A tryptophan on a helix is the most distinctive residue of this site, with an arginine and several small hydrophobic side chains following it along the same helix. The target is a DUF4351 domain-containing protein from Alcaligenaceae, possibly just one domain of it, and the binder is an antibody Fv.

Target sequence: MSYVTSVERVRLKREREEGKVEGRAEGKAEGKTEGFAALLSTLIARKFGVLPDWAKVRLVAADDVTLNRWAEQILDAQCIEDVFK

Starting design: VH: EVQLQESGPSLVKPSQTLSLTCSVTGDSVTSTLLSWIRKFPGNKLEYMGYILRNGKTEYHPSLKSRISITRDTSKNQYYLQLNSVTTEDTATYYCARFELDYWGQGTSVTVSS VL: DIVLTQSPATLSVTPGDSVSLSCRASQSVSSQLHWYQQKSHESPRLLIKYADESMSGIPSRFSGSGSGTDFTLSINSVETEDFGMYFCQQDYSLPYTFGGGTKLEIK

Modelled complex:
């Protein structure tokens, strides 16, 4: 016979809530990066036209530090490759 | 530091399904995008496909009818399934971070009767 | 599919020699060309990304150059630990492809 004691229920509930908070924080960070990449994609496309597939993939895969660097480079870029240097 | 390790059977019979797992550990395990690559006898490398942060996948056209790349984000595990294998699928299989800067050690798979 | 042709297939050298490995793409891959080293019984190691960007920890004797269709990996003063296979790889367009490799071996 197995019972879940009230202490075990509280511990299990707390562990579930801690997991939800950690998951939500991770989702927020990923969402911000995805939003930044999407904005950058739009800006690059407005300056240089339809993004080639390699550029789309690089934008989706990049971290925030890299995306920030590329955002700064758009203004001086003469071609799409210049954005990603 | 990110570490990747492949696991699964070393011997699979023709017509069966090859199933491999890639376990990702280390400081930067969240949001890992993952690729599967294989190396045939004779040092030929083939990029098999990848899975992105949003779960979207892209596969090598020659494998598209037989391959599936999936993940379980709660376990930091990624999976390769290759259906209907033949002896031509004999290779060392690697998982690697999408940028291909971190690779697992590889797992050798032989497809034989 | 973009074919990457590496030449030579085998390069036999004495430690201290300087060498160049060629990778030619069947169509432009812009700068989306990467170089890997693979020694016996090891996983590939990324040396150079995006044609000429050396990875952290890679000895300075390794360098990459080129864009478009013609790419070169240079090793200045080969050391004994450099022997092994070298592969180029493109991620310009799917399917991503690798070159056939150059084997660098001791003369």

Every structure and every shift in binding described here comes from computation, not from measurement. H: and L: mark the binder's heavy and light chains, and target residues have no prefix. Numbering runs sequentially along each chain.

At the start, L:Q32 and L:Y92 lie against the tryptophan, W54, while L:Y50 rests on R58 and hydrogen-bonds to it. H:L33 and H:F98 cover A61, and H:L52 meets V60. H:R53 leans on E30 and hydrogen-bonds to the V60 backbone. This design is the first running best.

## Step 1: L:L94K

What does a lysine do in place of a CDR-L3 leucine, as in L:L94K?

Prediction: The mutation ranks about level with the running best and is not kept. The leucine has no steady contact with the target, and the lysine only grazes V57, so little is lost or gained.

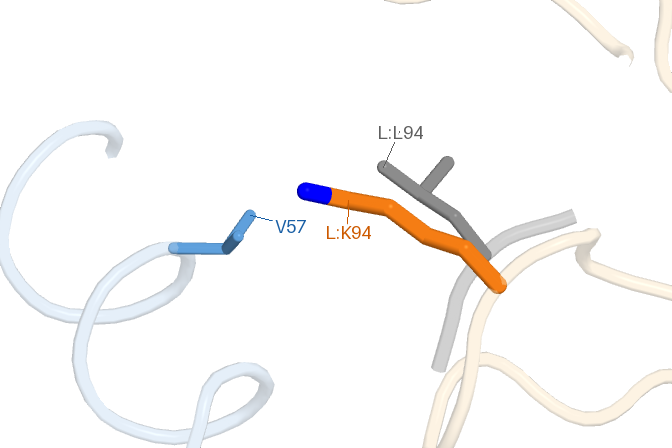
L:L94K near target V57, with the old side chain gray, the new one orange and target residues blue. Each close-up shows one of several predicted models, with close polar atoms joined by dashes; the text goes by what most predictions agree on, which may be fewer bonds.

## Step 2: H:E99V

Does it matter if H:E99V removes a negative charge from CDR-H3?

Prediction: Predicted binding is essentially unchanged, and the glutamate stays. Neither side chain holds a contact with the target. Elsewhere H:L33 loses its packing against A61, at no evident net cost.

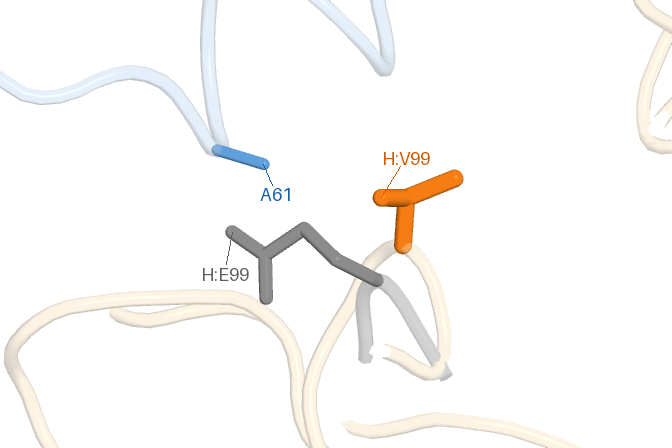
H:E99V, shown with target A61.

## Step 3: H:L33I, H:L52R, L:Y50K

What happens when H:L33I reshapes a CDR-H1 side chain while H:L52R and L:Y50K add positive charges?

Prediction: The variant ranks far worse and is dropped. The original residues touch A61, V60 and R58 respectively, but the variant has no reliable placement on the target. A lysine facing R58 could be repelled, though the blame cannot be assigned to one mutation.

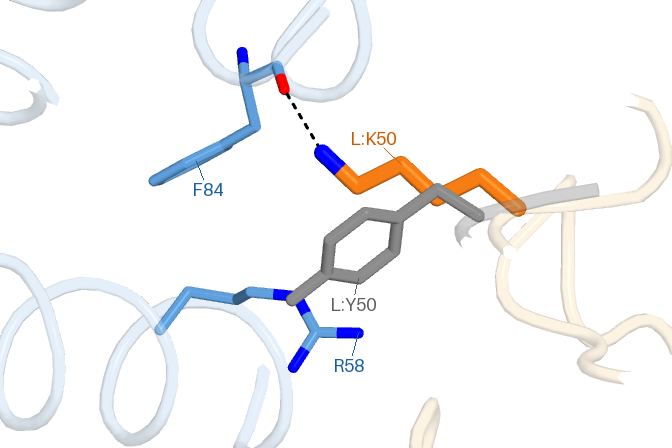
L:Y50K, shown with target R58 and F84.

## Step 4: H:T30V

H:T30V trades a hydroxyl for a methyl in CDR-H1. Does the interface notice?

Prediction: The swap is predicted to be harmless, but brings no advantage and is not kept. Threonine and valine are similar in shape, and neither engages the target steadily in this design.

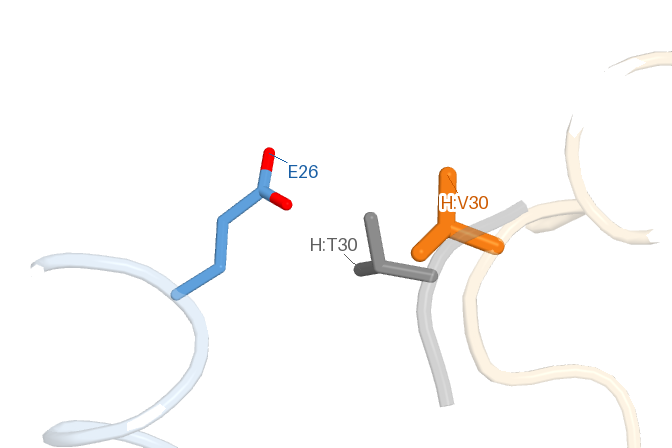
H:T30V, shown with target E26.

## Step 5: H:L33I, L:Y50H, L:Y96L

Suppose H:L33I comes with two tyrosine replacements, L:Y50H and L:Y96L. How does the design fare?

Prediction: It underperforms badly in silico. Beforehand, H:L33 covers A61, L:Y50 holds R58, and L:Y96 in CDR-L3 brushes V57. Afterwards the complex is too uncertain to read. The shorter histidine may fail to reach R58 as tyrosine does, but either companion mutation could also be responsible.

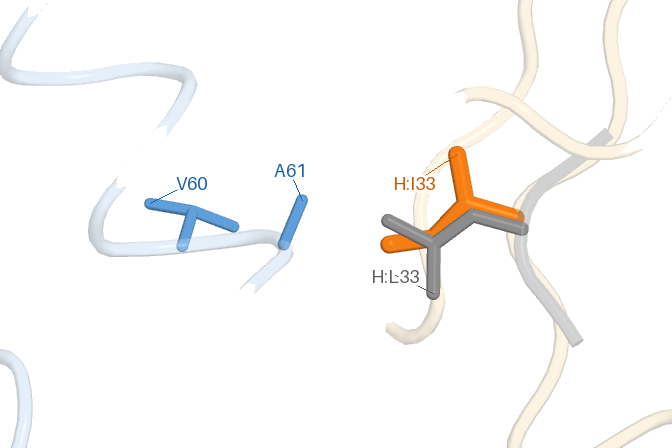
H:L33I overlaid on the running best's pose, with target V60 and A61.

## Step 6: H:T30I, H:F98Y, L:Y92G

What follows if H:F98Y adds a hydroxyl to one ring and L:Y92G removes another ring entirely, alongside H:T30I?

Prediction: The predicted effect is strongly negative, and no dependable binding geometry emerges. Glycine cannot replace the packing of L:Y92 on W54, and a hydroxyl may fit poorly where H:F98 meets the methyl of A61. Both are plausible causes, whereas H:T30 has no steady contact to lose.

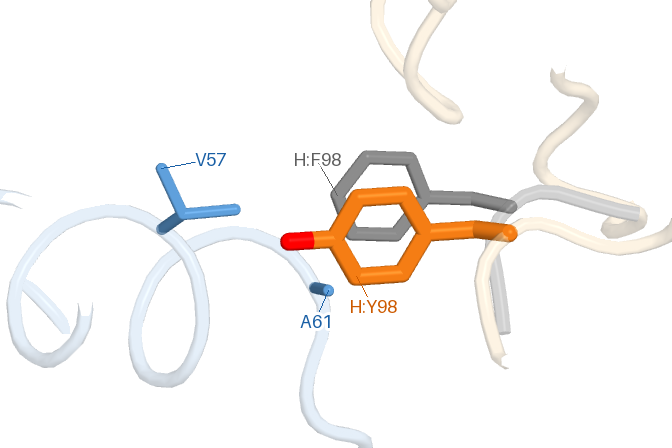
H:F98Y, shown with target V57 and A61.

## Step 7: L:Y96S

How much changes when L:Y96S alone shrinks a CDR-L3 tyrosine to serine?

Prediction: Predicted binding is sharply reduced. The tyrosine only brushes V57, yet without it the Fv cannot be placed with confidence. That slight contact does not explain the loss. The ring may instead support the neighbouring loops where the heavy and light domains meet.

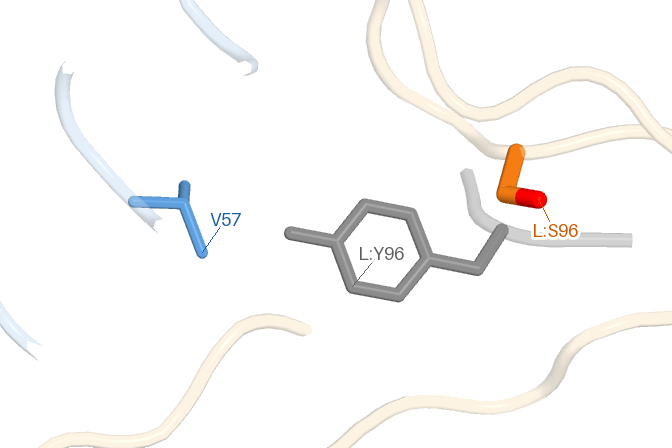
L:Y96S, shown with target V57.

## Step 8: L:S30Y, L:Q32V, L:D91T

What comes of combining L:S30Y and L:Q32V in CDR-L1 with L:D91T in CDR-L3?

Prediction: The set is predicted to be very harmful. In the running best, L:Q32 lies against W54, L:D91 grazes the same residue, and L:S30 just reaches E81. The variant's contacts cannot be read reliably. A short, branched valine may cover the tryptophan less well than glutamine, but that mutation is not tested alone.

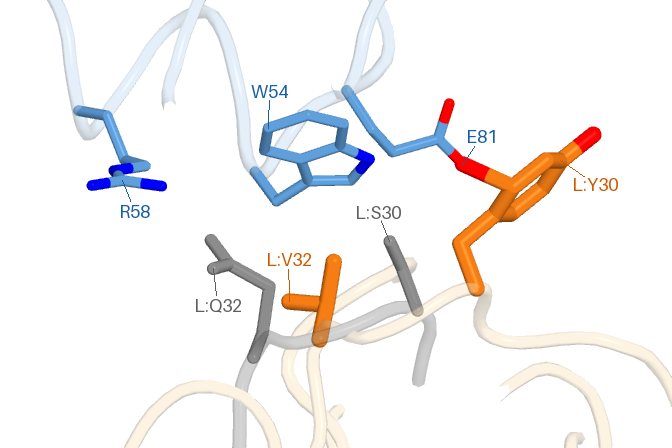
L:Q32V and L:S30Y, shown with target W54, R58 and E81.

## Step 9: H:R53Y, H:F98M, L:Y92F

Where does the design land with H:R53Y in CDR-H2, H:F98M in CDR-H3 and L:Y92F in CDR-L3?

Prediction: It ranks far worse, with no convincing fit to the target. The mutations alter the partners of E30 and the V60 backbone, of A61, and of W54, all at once. Phenylalanine keeps a ring for W54, but tyrosine is probably a poor substitute for the hydrogen-bonding tip of arginine.

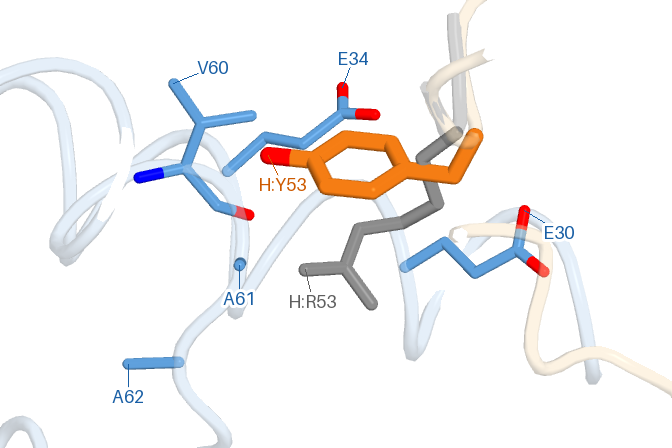
H:R53Y overlaid on the running best's pose, with target E30, E34, V60, A61 and A62.

## Step 10: H:T30Y, H:F98V, L:Y50W

What if aromatic bulk is redistributed, growing through H:T30Y and L:Y50W and shrinking through H:F98V?

Prediction: Predicted binding is greatly reduced, and the variant's position on the target is unresolved. Valine may leave a gap over A61, and tryptophan lacks the hydroxyl that L:Y50 can offer R58. H:T30 has no steady contact beforehand, and the separate effects are unknown.

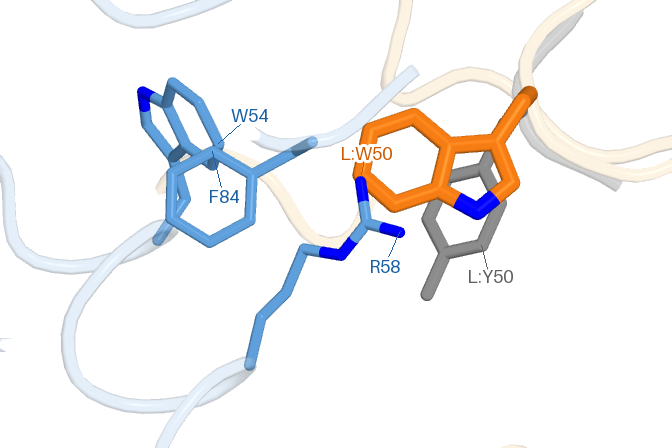
L:Y50W overlaid on the running best's pose, with target W54, R58 and F84.

## Step 11: H:S31R, L:S30G, L:Y50R

How does the site respond to two new arginines, H:S31R and L:Y50R, together with L:S30G?

Prediction: The variant underperforms in silico, and its pose shifts. L:R50 still lies against R58, but the hydrogen bond gives way to a close meeting of positive charges, a likely penalty. H:R31 gains only a glancing touch on E30, and L:G30 loses the serine's faint contact with E81.

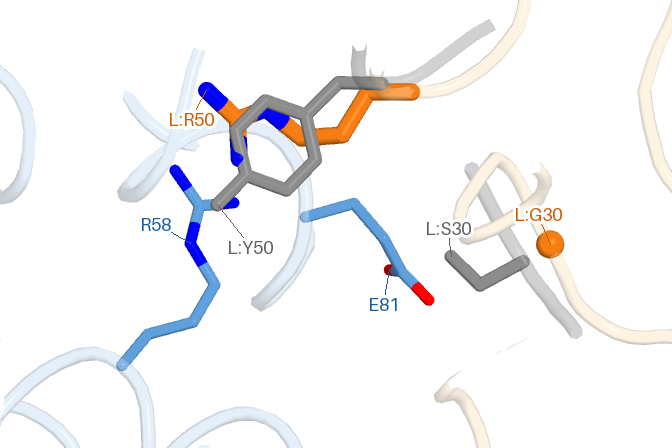
L:Y50R and L:S30G, shown with target R58 and E81.

## Step 12: H:R53L

What does H:R53L do by itself, putting a hydrophobic side chain in place of the CDR-H2 arginine?

Prediction: This mutation is predicted to be severely harmful, leaving no trustworthy pose. Arginine reaches E30 and hydrogen-bonds to the V60 backbone. Leucine is shorter and uncharged, and its side chain cannot donate a hydrogen bond, which probably accounts for the loss.

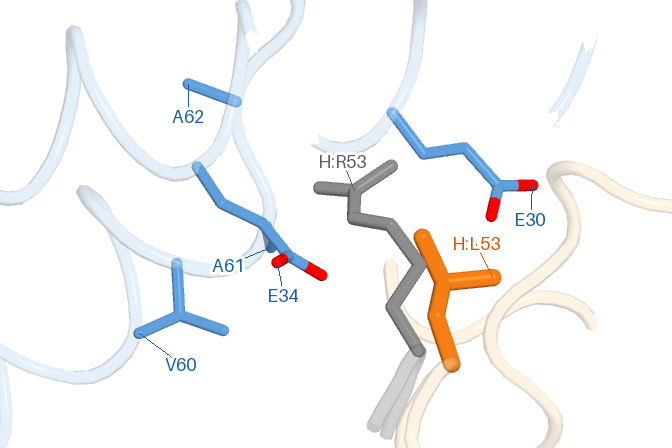
H:R53L overlaid on the running best's pose, with target E30, E34, V60, A61 and A62.

## Step 13: H:L52E, H:E58Y, L:D91S

H:L52E and H:E58Y relocate an acid within CDR-H2, and L:D91S removes one from CDR-L3. What is the net result?

Prediction: The variant ranks better and becomes the running best. H:E52 rests on V60 as the leucine does, presumably through its methylene groups. L:S91 grazes W54 like the aspartate, and neither H:E58 nor H:Y58 has a steady contact. These contacts do not explain the gain, and no single mutation can claim it.

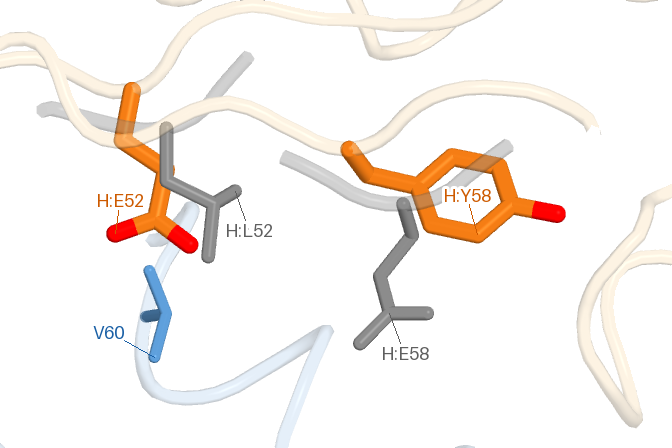
H:L52E and H:E58Y, shown with target V60.

## Step 14: L:L94K

What does L:L94K, the mutation from step 1, do in this new background?

Prediction: This time predicted binding is improved, and the lysine is carried forward. The leucine only skims V57, whereas the lysine forms a salt bridge with D53, the likely source of the gain. The mutations of step 13 may have altered the local charge or geometry enough to allow this pairing.

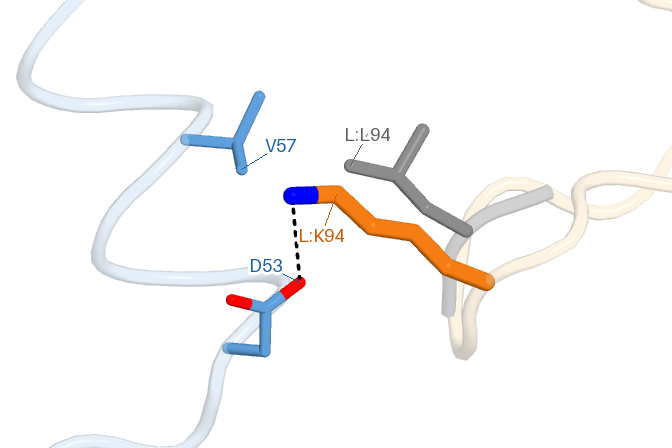
L:L94K, shown with target D53 and V57.

## Step 15: H:K56D

Does reversing a charge in CDR-H2 with H:K56D make a difference?

Prediction: The predicted effect is about neutral, so the lysine remains. Neither residue is in steady contact with the target, which suggests that charge counts for little here without a partner nearby.

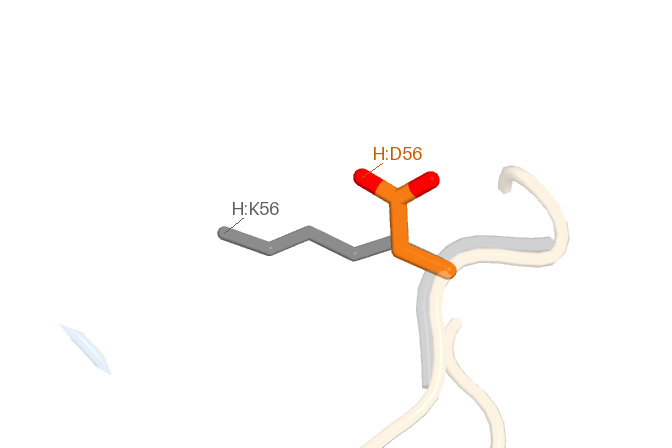
H:K56D, with no target residue near enough to draw.

## Step 16: H:L33I, H:L34W, L:L33F

What happens when three leucines in CDR-H1 and CDR-L1 change through H:L33I, H:L34W and L:L33F?

Prediction: The variant outperforms the running best in silico and replaces it. H:I33 covers V60 as well as A61, and L:Q32 gains a hydrogen bond to R58. H:W34 and L:F33, like the leucines before them, make no steady target contact and may adjust the loops from beneath. The credit belongs to the set, though it shows that H:L33I, also present in steps 3 and 5, can be accommodated.

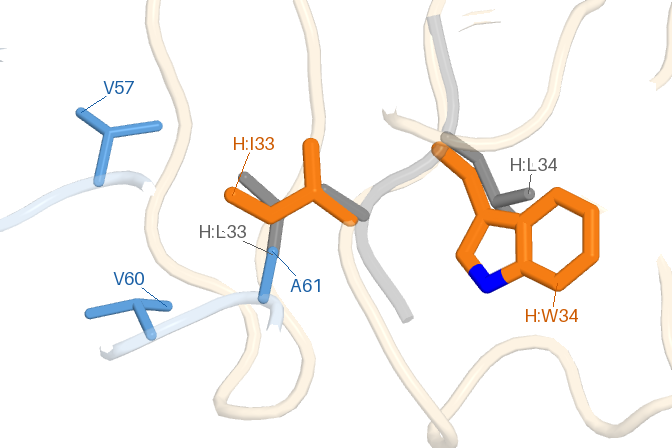
H:L33I and H:L34W, shown with target V57, V60 and A61.

## Step 17: H:T30K

What is the effect of a long, positive side chain in CDR-H1, introduced by H:T30K?

Prediction: The design ranks about the same, and the threonine is retained. By now H:T30 hydrogen-bonds to E30. The lysine instead lies along E30 and forms salt bridges with it and E26, while H:R53 loses its packing on E34. The gains and losses may cancel, and exposed salt bridges are often worth little.

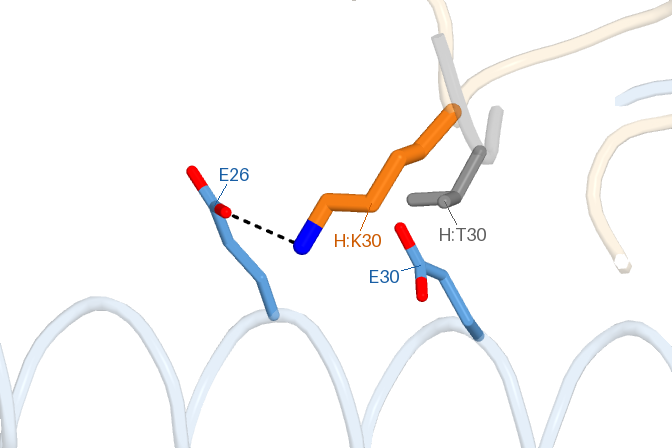
H:T30K, shown with target E26 and E30.

## Step 18: H:Y50H, H:F98M, L:Y50K

How does the design respond when H:Y50H, H:F98M and L:Y50K replace three aromatic residues?

Prediction: The predicted effect is heavily negative, and the mutations are discarded. In the running best, H:Y50 brushes V57, H:F98 covers V57 and A61, and L:Y50 holds R58. The variant cannot be positioned reliably. Lost ring packing and a lysine near R58 are both reasonable suspects.

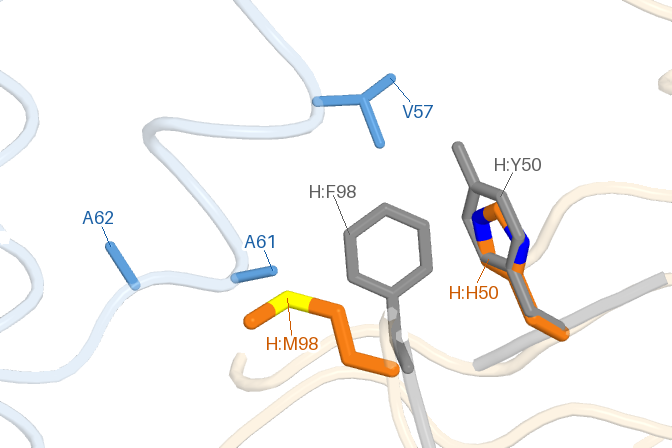
H:F98M and H:Y50H overlaid on the running best's pose, with target V57, A61 and A62.

## What does this target want from a binder?

The overall best is the design from step 16, which ranks far better than the start and has a confidently modelled interface. It carries H:L33I, H:L34W, H:L52E, H:E58Y, L:L33F, L:D91S and L:L94K.

Final design: VH: EVQLQESGPSLVKPSQTLSLTCSVTGDSVTSTIWSWIRKFPGNKLEYMGYIERNGKTYYHPSLKSRISITRDTSKNQYYLQLNSVTTEDTATYYCARFELDYWGQGTSVTVSS VL: DIVLTQSPATLSVTPGDSVSLSCRASQSVSSQFHWYQQKSHESPRLLIKYADESMSGIPSRFSGSGSGTDFTLSINSVETEDFGMYFCQQSYSKPYTFGGGTKLEIK

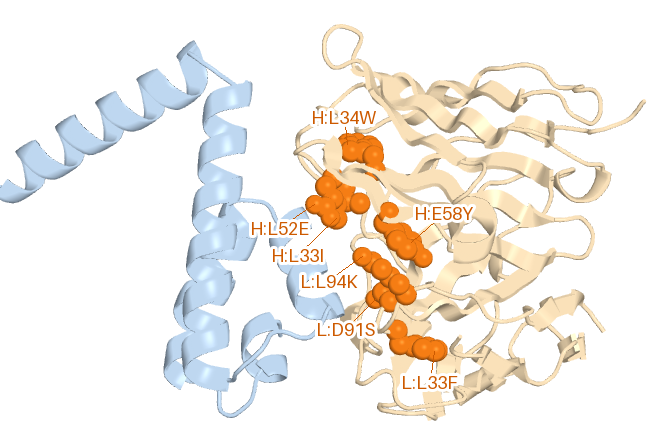
The whole final complex, with the target pale blue, the binder pale orange and side chains that differ from the start as orange spheres.

On the heavy chain, the predictions favor nonpolar packing over V57, V60 and A61, supplied by the ring of H:F98, the branched H:I33 and probably the carbon stem of H:E52. They also favor hydrogen-bond donors where that helix ends. H:R53 bonds to the backbone of V60, A61 and A62 while resting on E34, and H:T32 bonds to the A61 backbone. H:T30 hydrogen-bonds to E30, though lysine does about as well there.

On the light chain, they favor L:Q32 and L:Y92 against W54, and the neutral hydrogen-bonding groups of L:Y50 and L:Q32 at R58. A lysine, L:K94, is favored in a background that lets it pair with D53.

The predictions argue most directly against trading H:R53 for leucine or L:Y96 for serine, even though that tyrosine hardly meets the target. They also discourage a positive charge facing R58 and the replacement of H:F98, L:Q32, L:Y50 or L:Y92, although that evidence comes only from combined mutations.